Mutating a nanobody against a HigA family antidote protein

The target was a HigA family addiction module antidote protein from Candidatus Brocadiales, or possibly one domain of it.

Target sequence: MTRQPTHPGEILKEDVFPALKLKPSKAAEALQISRQYMSDILNCHKPLTPFLCLKVGKLAGNGPELWMNMQSKYNLWEAQQNRENQKILAGVPTLKDLESTLKG

Starting nanobody, numbered sequentially along the chain: QVQLQESGGGLVQAGGSLRLSCAASAASVSFALMGWYRQAPGKERAAAAAAFSSGATYAADSVKGRFTISRDNAKNTVYLQMNSLKPEDTAVYYCAALDLSGRGYRYWGQGTQVTVSS

Computed backbone of the complex, before any changes:
């Protein structure tokens, strides 16, 4: 079982917004998103969309890629922890499995 | 496995200076973010300063102009130069590093005590 990756909301909440003196309501205004969505991001309940990563990258001054990479790793981990996904993945063949079937 | 080794903490008089260092033991890992975080007694841990691999840096308003963060990416080391120290800077200072080349984990050091006497 793998450890939970860092959600980008954690870095915004702990590092970026405090350094910029941005309370969540002002951050939501600056990023042109709802206060509820901002809260969900900071509580690690919802993902950054690619467009939000562009806006956050501009606001934070470090570009969108770091934010997308963080979110992608979190999303992958979340998908791996889902038991229904695990059952479905068990039925997905490897290329080697398919090669064995095709040689028949 | 990433281990962070902090050094440079200690006791200092108000107005004095300290330089904190934190070196990561994982030679082949490039960290997207390295930073210094502090926790005073009875308070939540809060970021003091952070440096992204892009060159962007942040500092908490309470330390702006007094603390300077820098990093040596080749050595996976981050530094915090702390000048004009005040008693309210007294805290345990933790180093942290975010590894996006792997699984996206943020690793933490054990902490180093900084005590500023009046």
């Amino acid at each position: 079982m793998t450890r939970q990756p860092t959600h980008p909301g954690e870095i915004l909440k702990e590092d970026v917004f405090p350094a910029l003196k941005l309370k969540p309501s002002k951050a939501a205004e600056a990023l042109q998103i709802s206060r509820q969505y901002m809260s969900d991001i900071l509580n690690c309940h919802k993902p950054l969309t690619p467009f939000l990563c562009l806006k956050v990258g501009k606001l934070a001054g470090n570009g969108p890629e770091l934010w997308m990479n963080m979110q992608s790793k979190y999303n992958l981990w979340e998908a791996q922890q889902n038991r229904e996904n695990q059952k479905i993945l068990a039925g997905v063949p490897t290329l080697k499995d398919l090669e064995s079937t095709l040689k028949g | 496995q990433v281990q962070l080794q902090e050094s440079g903490g200690g006791l200092v008089q108000a107005g004095g200076s300290l330089r904190l260092s934190c070196a990561a033991s994982a030679a082949s890992v490039s960290f997207a973010l390295m930073g210094w975080y502090r926790q005073a007694p009875g308070k939540e841990r809060a970021a003091a300063a952070a440096a992204f691999s892009s060159g962007a840096t942040y500092a908490a308003d309470s330390v702006k102009g007094r603390f300077t963060i820098s990093r040596d990416n080749a050595k996976n080391t981050v530094y915090l130069q702390m000048n004009s120290l005040k008693p309210e800077d007294t805290a345990v200072y933790y180093c942290a590093a975010l590894d996006l080349s792997g699984r996206g984990y943020r690793y933490w050091g054990q902490g180093t005590q900084v005590t500023v006497s009046s």

All structures and binding outcomes described here were computational predictions, and none was measured.

Step 1 introduced A32G+F52H into the starting nanobody, which served as the baseline. The predicted effect was strongly negative. A32 in CDR1 had rested against target L66, and F52 in CDR2 against target I11, V16, N62, L66 and W67. The variant could not be placed reliably, but removing a methyl group and substituting a smaller, polar ring probably suited this largely hydrophobic patch poorly.

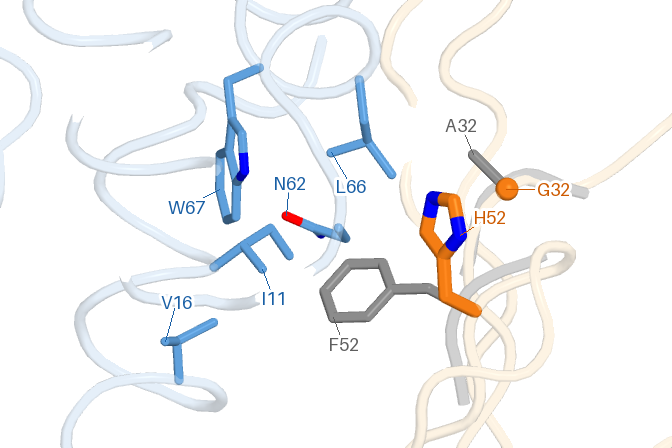
A32G+F52H laid onto the earlier pose near target I11, V16, N62, L66 and W67, with old side chains gray, new ones orange and target residues blue. The close-ups each come from a single predicted structure, whose polar contacts are dashed; a bond that most other predictions lack is treated as absent in the text.

Step 2, F52W+Y105G, had a negative predicted effect and left the binding mode uncertain. Y105 in CDR3 had lain along target R3, Q4 and P5 and hydrogen-bonded to the R3 backbone. Glycine offered no side chain to cover that stretch, while tryptophan may have crowded the space occupied by F52.

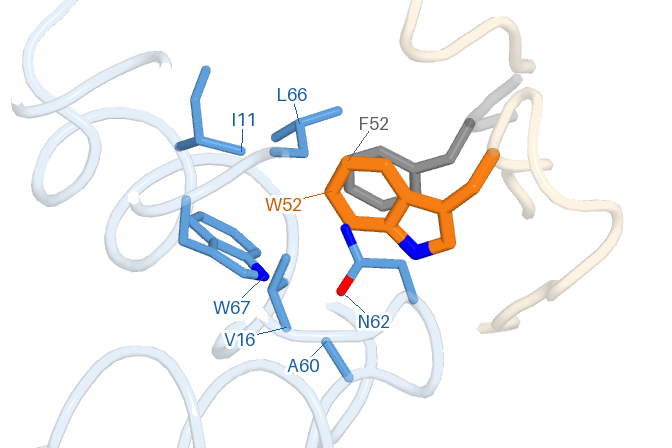
F52W beside target I11, V16, A60, N62, L66 and W67.

For S54N+L98W in step 3, the predicted effect was strongly negative. S54 in CDR2 had touched target N62, and L98 in CDR3 had made a nonpolar contact with target M70. No dependable pose emerged. The bulky indole was a plausible obstacle, although its influence could not be separated from that of the asparagine.

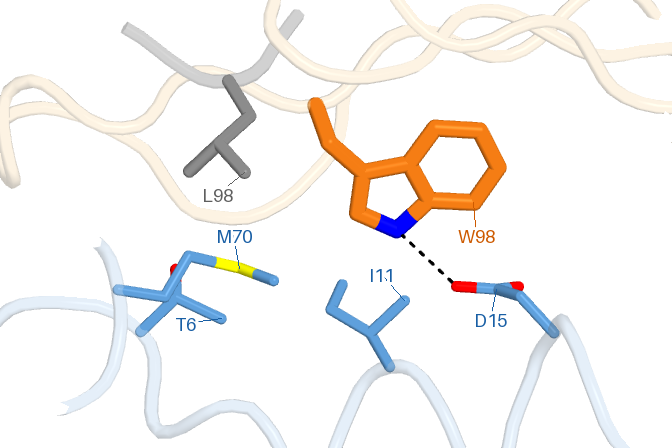
L98W among target T6, I11, D15 and M70.

Step 4 combined R103K+G104P in CDR3, with a strongly negative predicted effect and no trustworthy pose. R103 had only grazed target T2, P5 and K73, whereas G104 had formed a backbone-to-backbone hydrogen bond with target T6. Since lysine preserved the charge, suspicion fell on proline, which lacks an amide hydrogen and restricts the backbone.

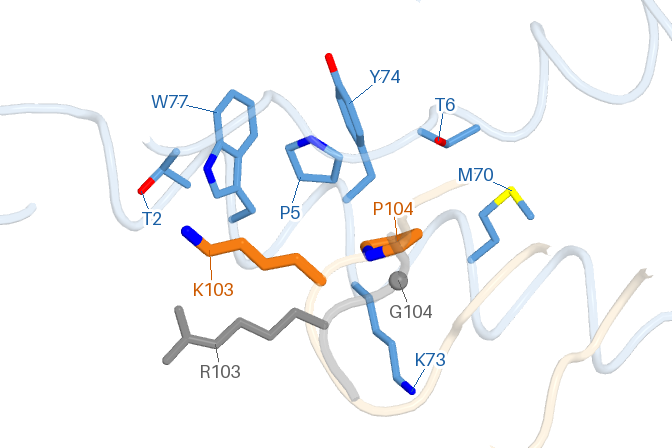
R103K+G104P near target T2, P5, T6, M70, K73, Y74 and W77.

In step 5, L100F+R103N gave a negative predicted effect. L100 in CDR3 had nestled against target L66, N69, M70 and K73, with its backbone hydrogen-bonded to K73. The new arrangement was uncertain, but a rigid ring may have fitted this helical surface less well than leucine. R103 had few interactions to lose.

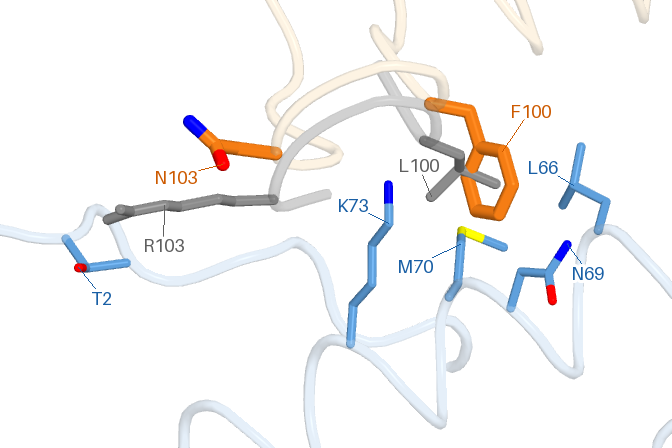
L100F+R103N near target T2, L66, N69, M70 and K73.

Step 6 paired R103N+G104P, and the predicted effect was negative, again without a reliable pose. It was milder than in step 4, so the side chain at binder position 103 apparently mattered somewhat. Both variants put proline where glycine had bonded to the backbone of target T6.

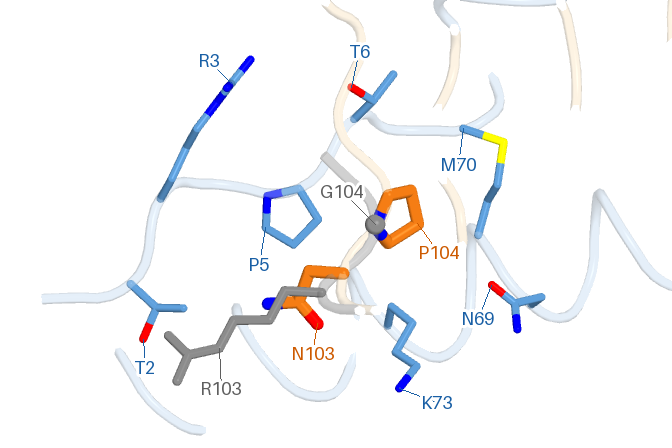
R103N+G104P near target T2, R3, P5, T6, N69, M70 and K73.

The predicted effect of Y58E+Y105D in step 7 was strongly negative. Y58 in CDR2 had covered target V16, A19 and A60 and hydrogen-bonded to the A60 backbone, while Y105 had lined target R3 to P5. The variant's position was unresolved, but carboxylates were probably poor substitutes for these rings, especially over the nonpolar residues beside Y58.

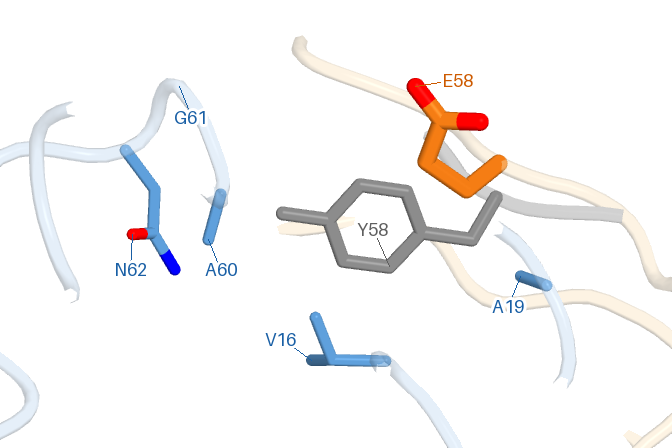
Y58E laid onto the earlier pose, beside target V16, A19, A60, G61 and N62.

With A32R+Y107E, step 8 produced a strongly negative predicted effect and no credible pose. Y107 in CDR3 had only brushed target R3, where an acid would seem compatible. The likelier difficulty was a long, charged arginine in the place where the small A32 had met target L66. The starting design remained the baseline.

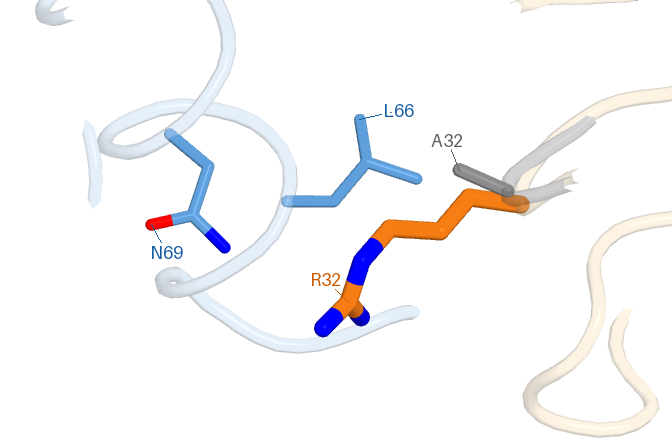
A32R laid onto the earlier pose, beside target L66 and N69.

Step 9 brought in A56L+Y107D, whose predicted effect was positive. A56 in CDR2 had scarcely reached target A60, G61 and N62, but leucine settled against G61 and N62. Aspartate replaced the glancing contact of Y107 with a salt bridge to target R3. Either gain, or both, may have outweighed the loss of contact between binder A32 and target L66 and between binder F52 and target W67. This variant became the baseline.

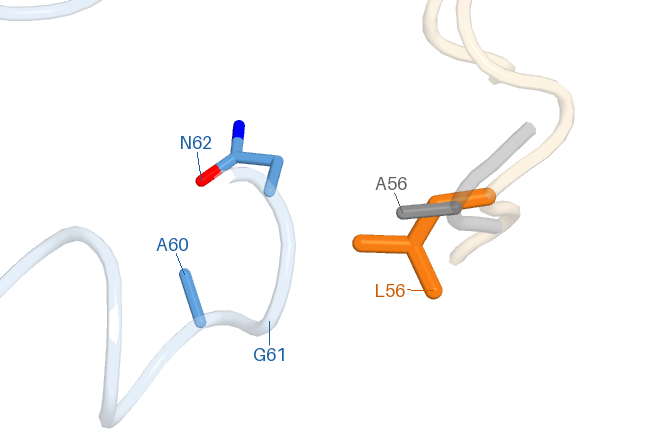
A56L beside target A60, G61 and N62.

In step 10, the predicted effect of L33Y+L100E was strongly negative. Tyrosine in CDR1 kept the contact L33 had made with target I11 and added a hydrogen bond to target D15. Glutamate, however, gave up the contacts of L100 with target N69, M70 and K73 and only skimmed L66. The nanobody shifted: F52 left target L66 for D15, V16 and A19, and framework Y37 and A47 no longer lay against target D15. The new hydrogen bond apparently could not repay the lost nonpolar contacts.

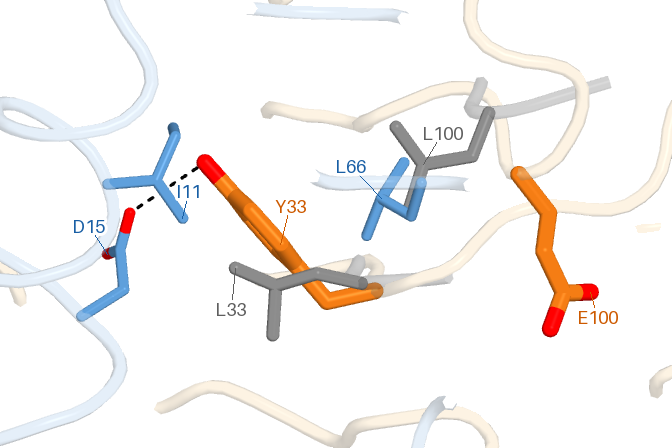
L33Y+L100E near target I11, D15 and L66, with the old binder laid onto the new pose.

Step 11 tested Y58L+R106H, for which the predicted effect was strongly negative and the pose indeterminate. R106 in CDR3 had formed salt bridges with target E10, E14 and D15, leaned on I11, and hydrogen-bonded through its backbone to R3 and T6. A shorter, mostly neutral histidine was unlikely to satisfy that acidic cluster. Leucine also lacked the hydroxyl that Y58 could offer the backbone of target A60.

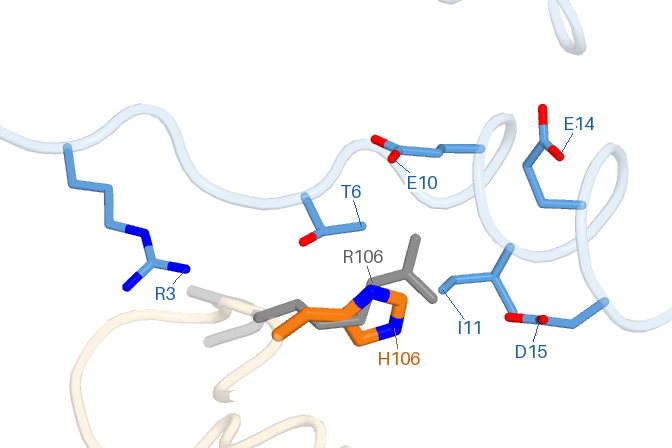
R106H among target R3, T6, E10, I11, E14 and D15.

A strongly negative predicted effect followed G102Y+G104P in step 12. These CDR3 glycines had made backbone hydrogen bonds to target K73 and T6, respectively. No reliable complex was obtained, perhaps because the loop needed conformations that glycine adopts more readily than tyrosine or proline.

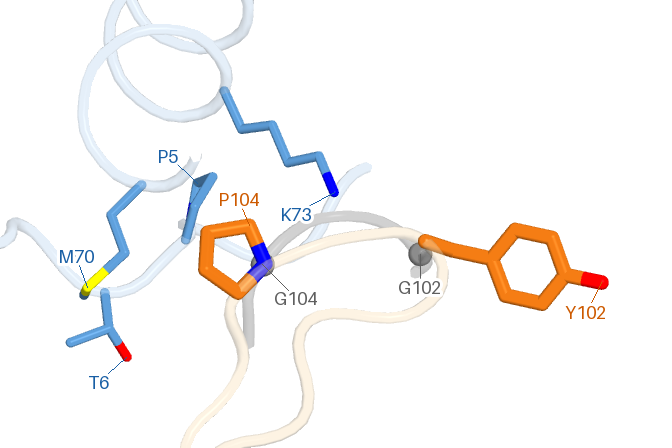
G102Y+G104P near target P5, T6, M70 and K73.

Step 13 made L100M+Y105I, and the predicted effect was positive. Methionine retained leucine's contacts with target N69, M70 and K73 and also reached L66, although the backbone hydrogen bond to K73 disappeared. Isoleucine stayed against target R3 and Q4 but lost tyrosine's contact with P5 and its hydrogen bond. Elsewhere, binder Q1 met target R3, binder R106 lost its backbone bond to R3, and binder A47 left target D15. A flexible nonpolar chain may have followed the helix better, though neither mutation was tested alone. Both were carried into the baseline.

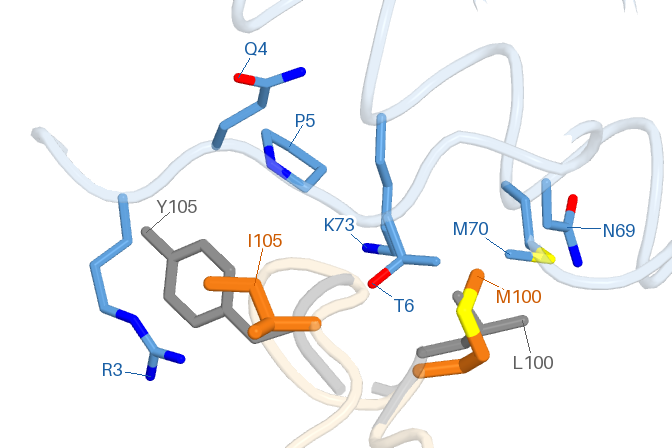
L100M+Y105I near target R3, Q4, P5, T6, N69, M70 and K73.

For step 14, S54D+R103G, the predicted effect was positive. Aspartate merely grazed target N62, as serine had in the baseline, and glycine remained marginal to target P5 and K73 while losing arginine's faint contact with T2. These contacts did not explain the gain, although less positive charge near target K73 might have helped. The pair joined the baseline.

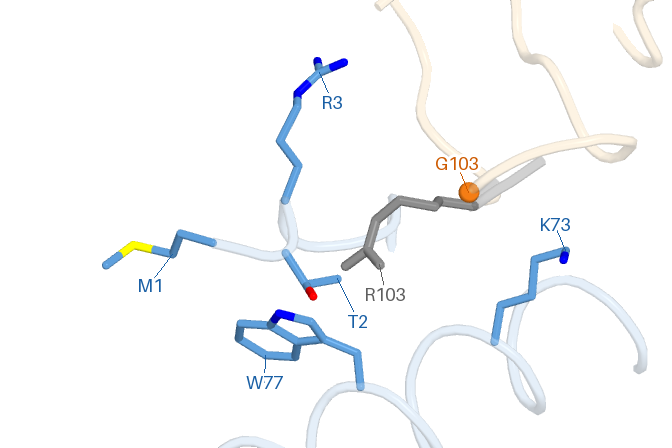
R103G near target M1, T2, R3, K73 and W77.

In step 15, A59P+G103H had an essentially neutral predicted effect. Proline in CDR2 stayed at the fringe of target A19, like alanine before it. Histidine reached target M1, whereas glycine had skirted P5 and K73, and binder A50 and F52 gained contacts with target D15 and W67, respectively. The added contacts brought no clear benefit, and the baseline was kept.

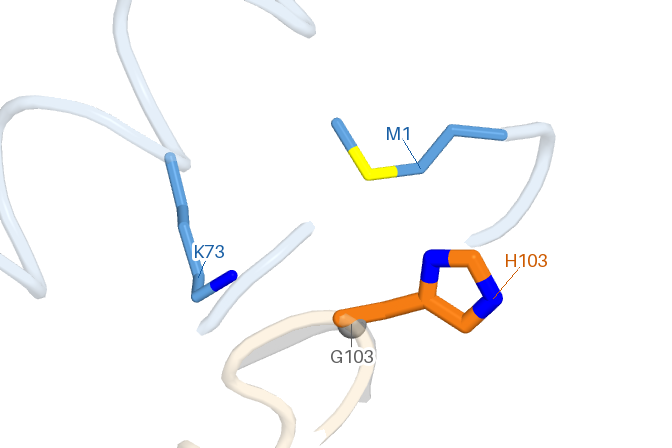
G103H beside target M1 and K73.

Step 16, L33W+R106V, carried a strongly negative predicted effect and yielded no convincing pose. Valine could not reproduce the salt bridges from R106 to target E10, E14 and D15. Tryptophan may also have been too large for the spot where L33 had met target I11.

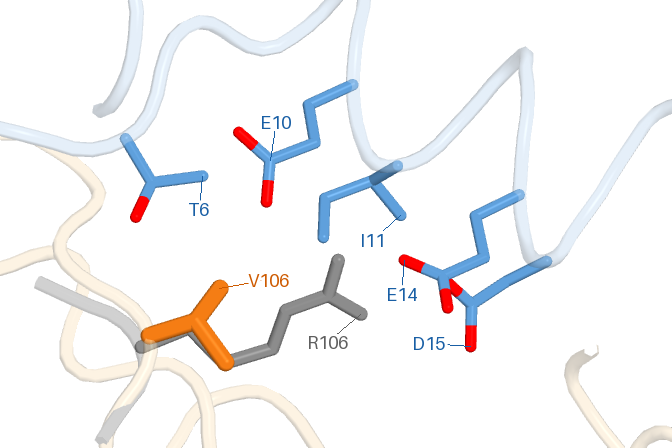
R106V laid onto the earlier pose, among target T6, E10, I11, E14 and D15.

When step 17 joined G104P+R106K, the predicted effect was strongly negative, with the placement again uncertain. Both original residues had made backbone hydrogen bonds to target T6. Lysine kept the charge but lacked the broad guanidinium group with which arginine can engage several carboxylates. Because proline had accompanied losses before, the cost of lysine itself remained unknown.

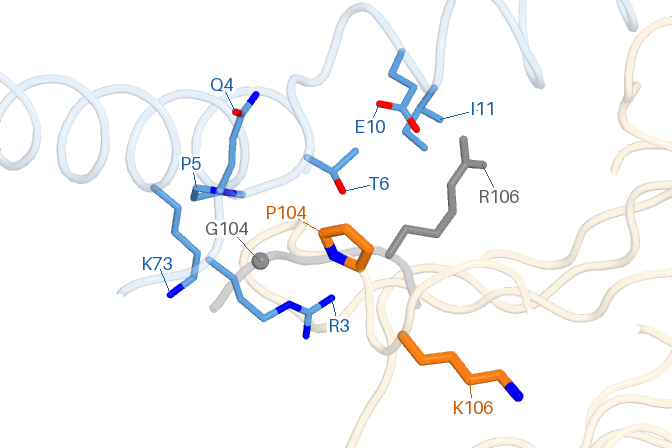
G104P+R106K laid onto the earlier pose, near target R3, Q4, P5, T6, E10, I11 and K73.

The mutations in step 18 were F52Y+R106N, and their predicted effect was strongly negative. F52 had been resting on target L66, where an added hydroxyl may have been unwelcome. No pose could be trusted, but a short, neutral asparagine probably left target E10, E14 and D15 without the charged partner that R106 had supplied.

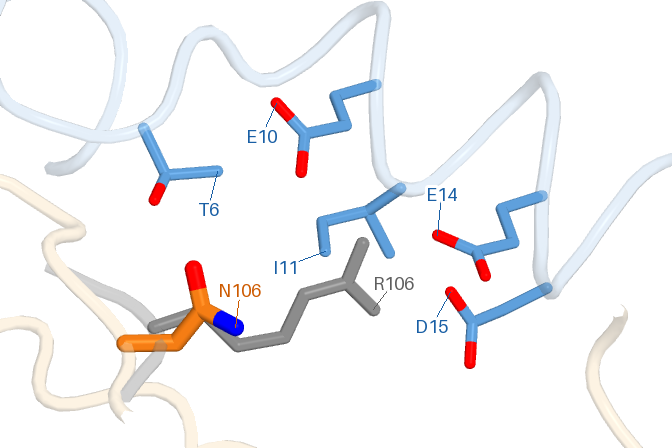
R106N laid onto the earlier pose, among target T6, E10, I11, E14 and D15.

The best design was the baseline from step 14, carrying S54D+A56L+L100M+R103G+Y105I+Y107D. Its predicted binding was far better than that of the starting nanobody, and its interface was modelled with confidence.

Final sequence: QVQLQESGGGLVQAGGSLRLSCAASAASVSFALMGWYRQAPGKERAAAAAAFSDGLTYAADSVKGRFTISRDNAKNTVYLQMNSLKPEDTAVYYCAALDMSGGGIRDWGQGTQVTVSS

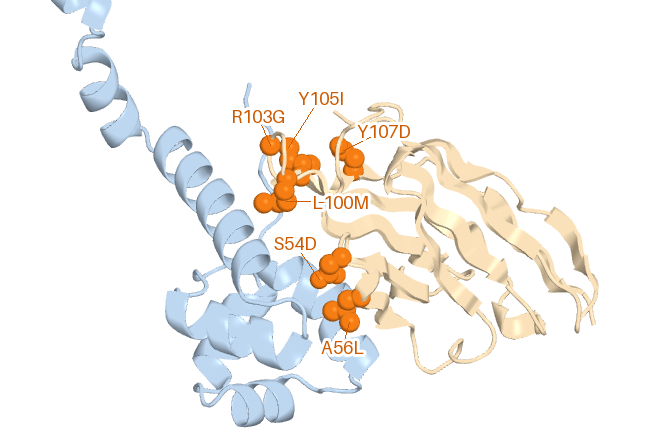
The whole final complex, with the target pale blue, the binder pale orange and side chains that differ from the start as orange spheres.

For this target, the predictions favored a binder with arginine at 106 facing target E10, E14 and D15, and glycines at 102 and 104 bonding through their backbones to target K73 and T6. They favored nonpolar side chains of suitable size: binder A32 and F52 against target L66, binder L33 against target I11, and binder L98 and M100 along the target helix bearing M70. Binder Y58 combined coverage of target V16 and A19 with a hydrogen bond to the A60 backbone. Framework Y37, hydrogen-bonded to target D15, and framework D61, paired with target K21, also persisted but were never mutated.

Predicted gains came with leucine at binder position 56 against target G61 and N62, aspartate at 107 opposite target R3, methionine at 100 with isoleucine at 105, and aspartate at 54 with glycine at 103. The predictions disfavored variants that replaced R106, F52 or Y58, put proline at 104, added bulk at 32, 33, 98 or 102, or placed a charge or a ring at 100. Since every step changed two residues, these preferences were inferred from pairs and not established for single mutations.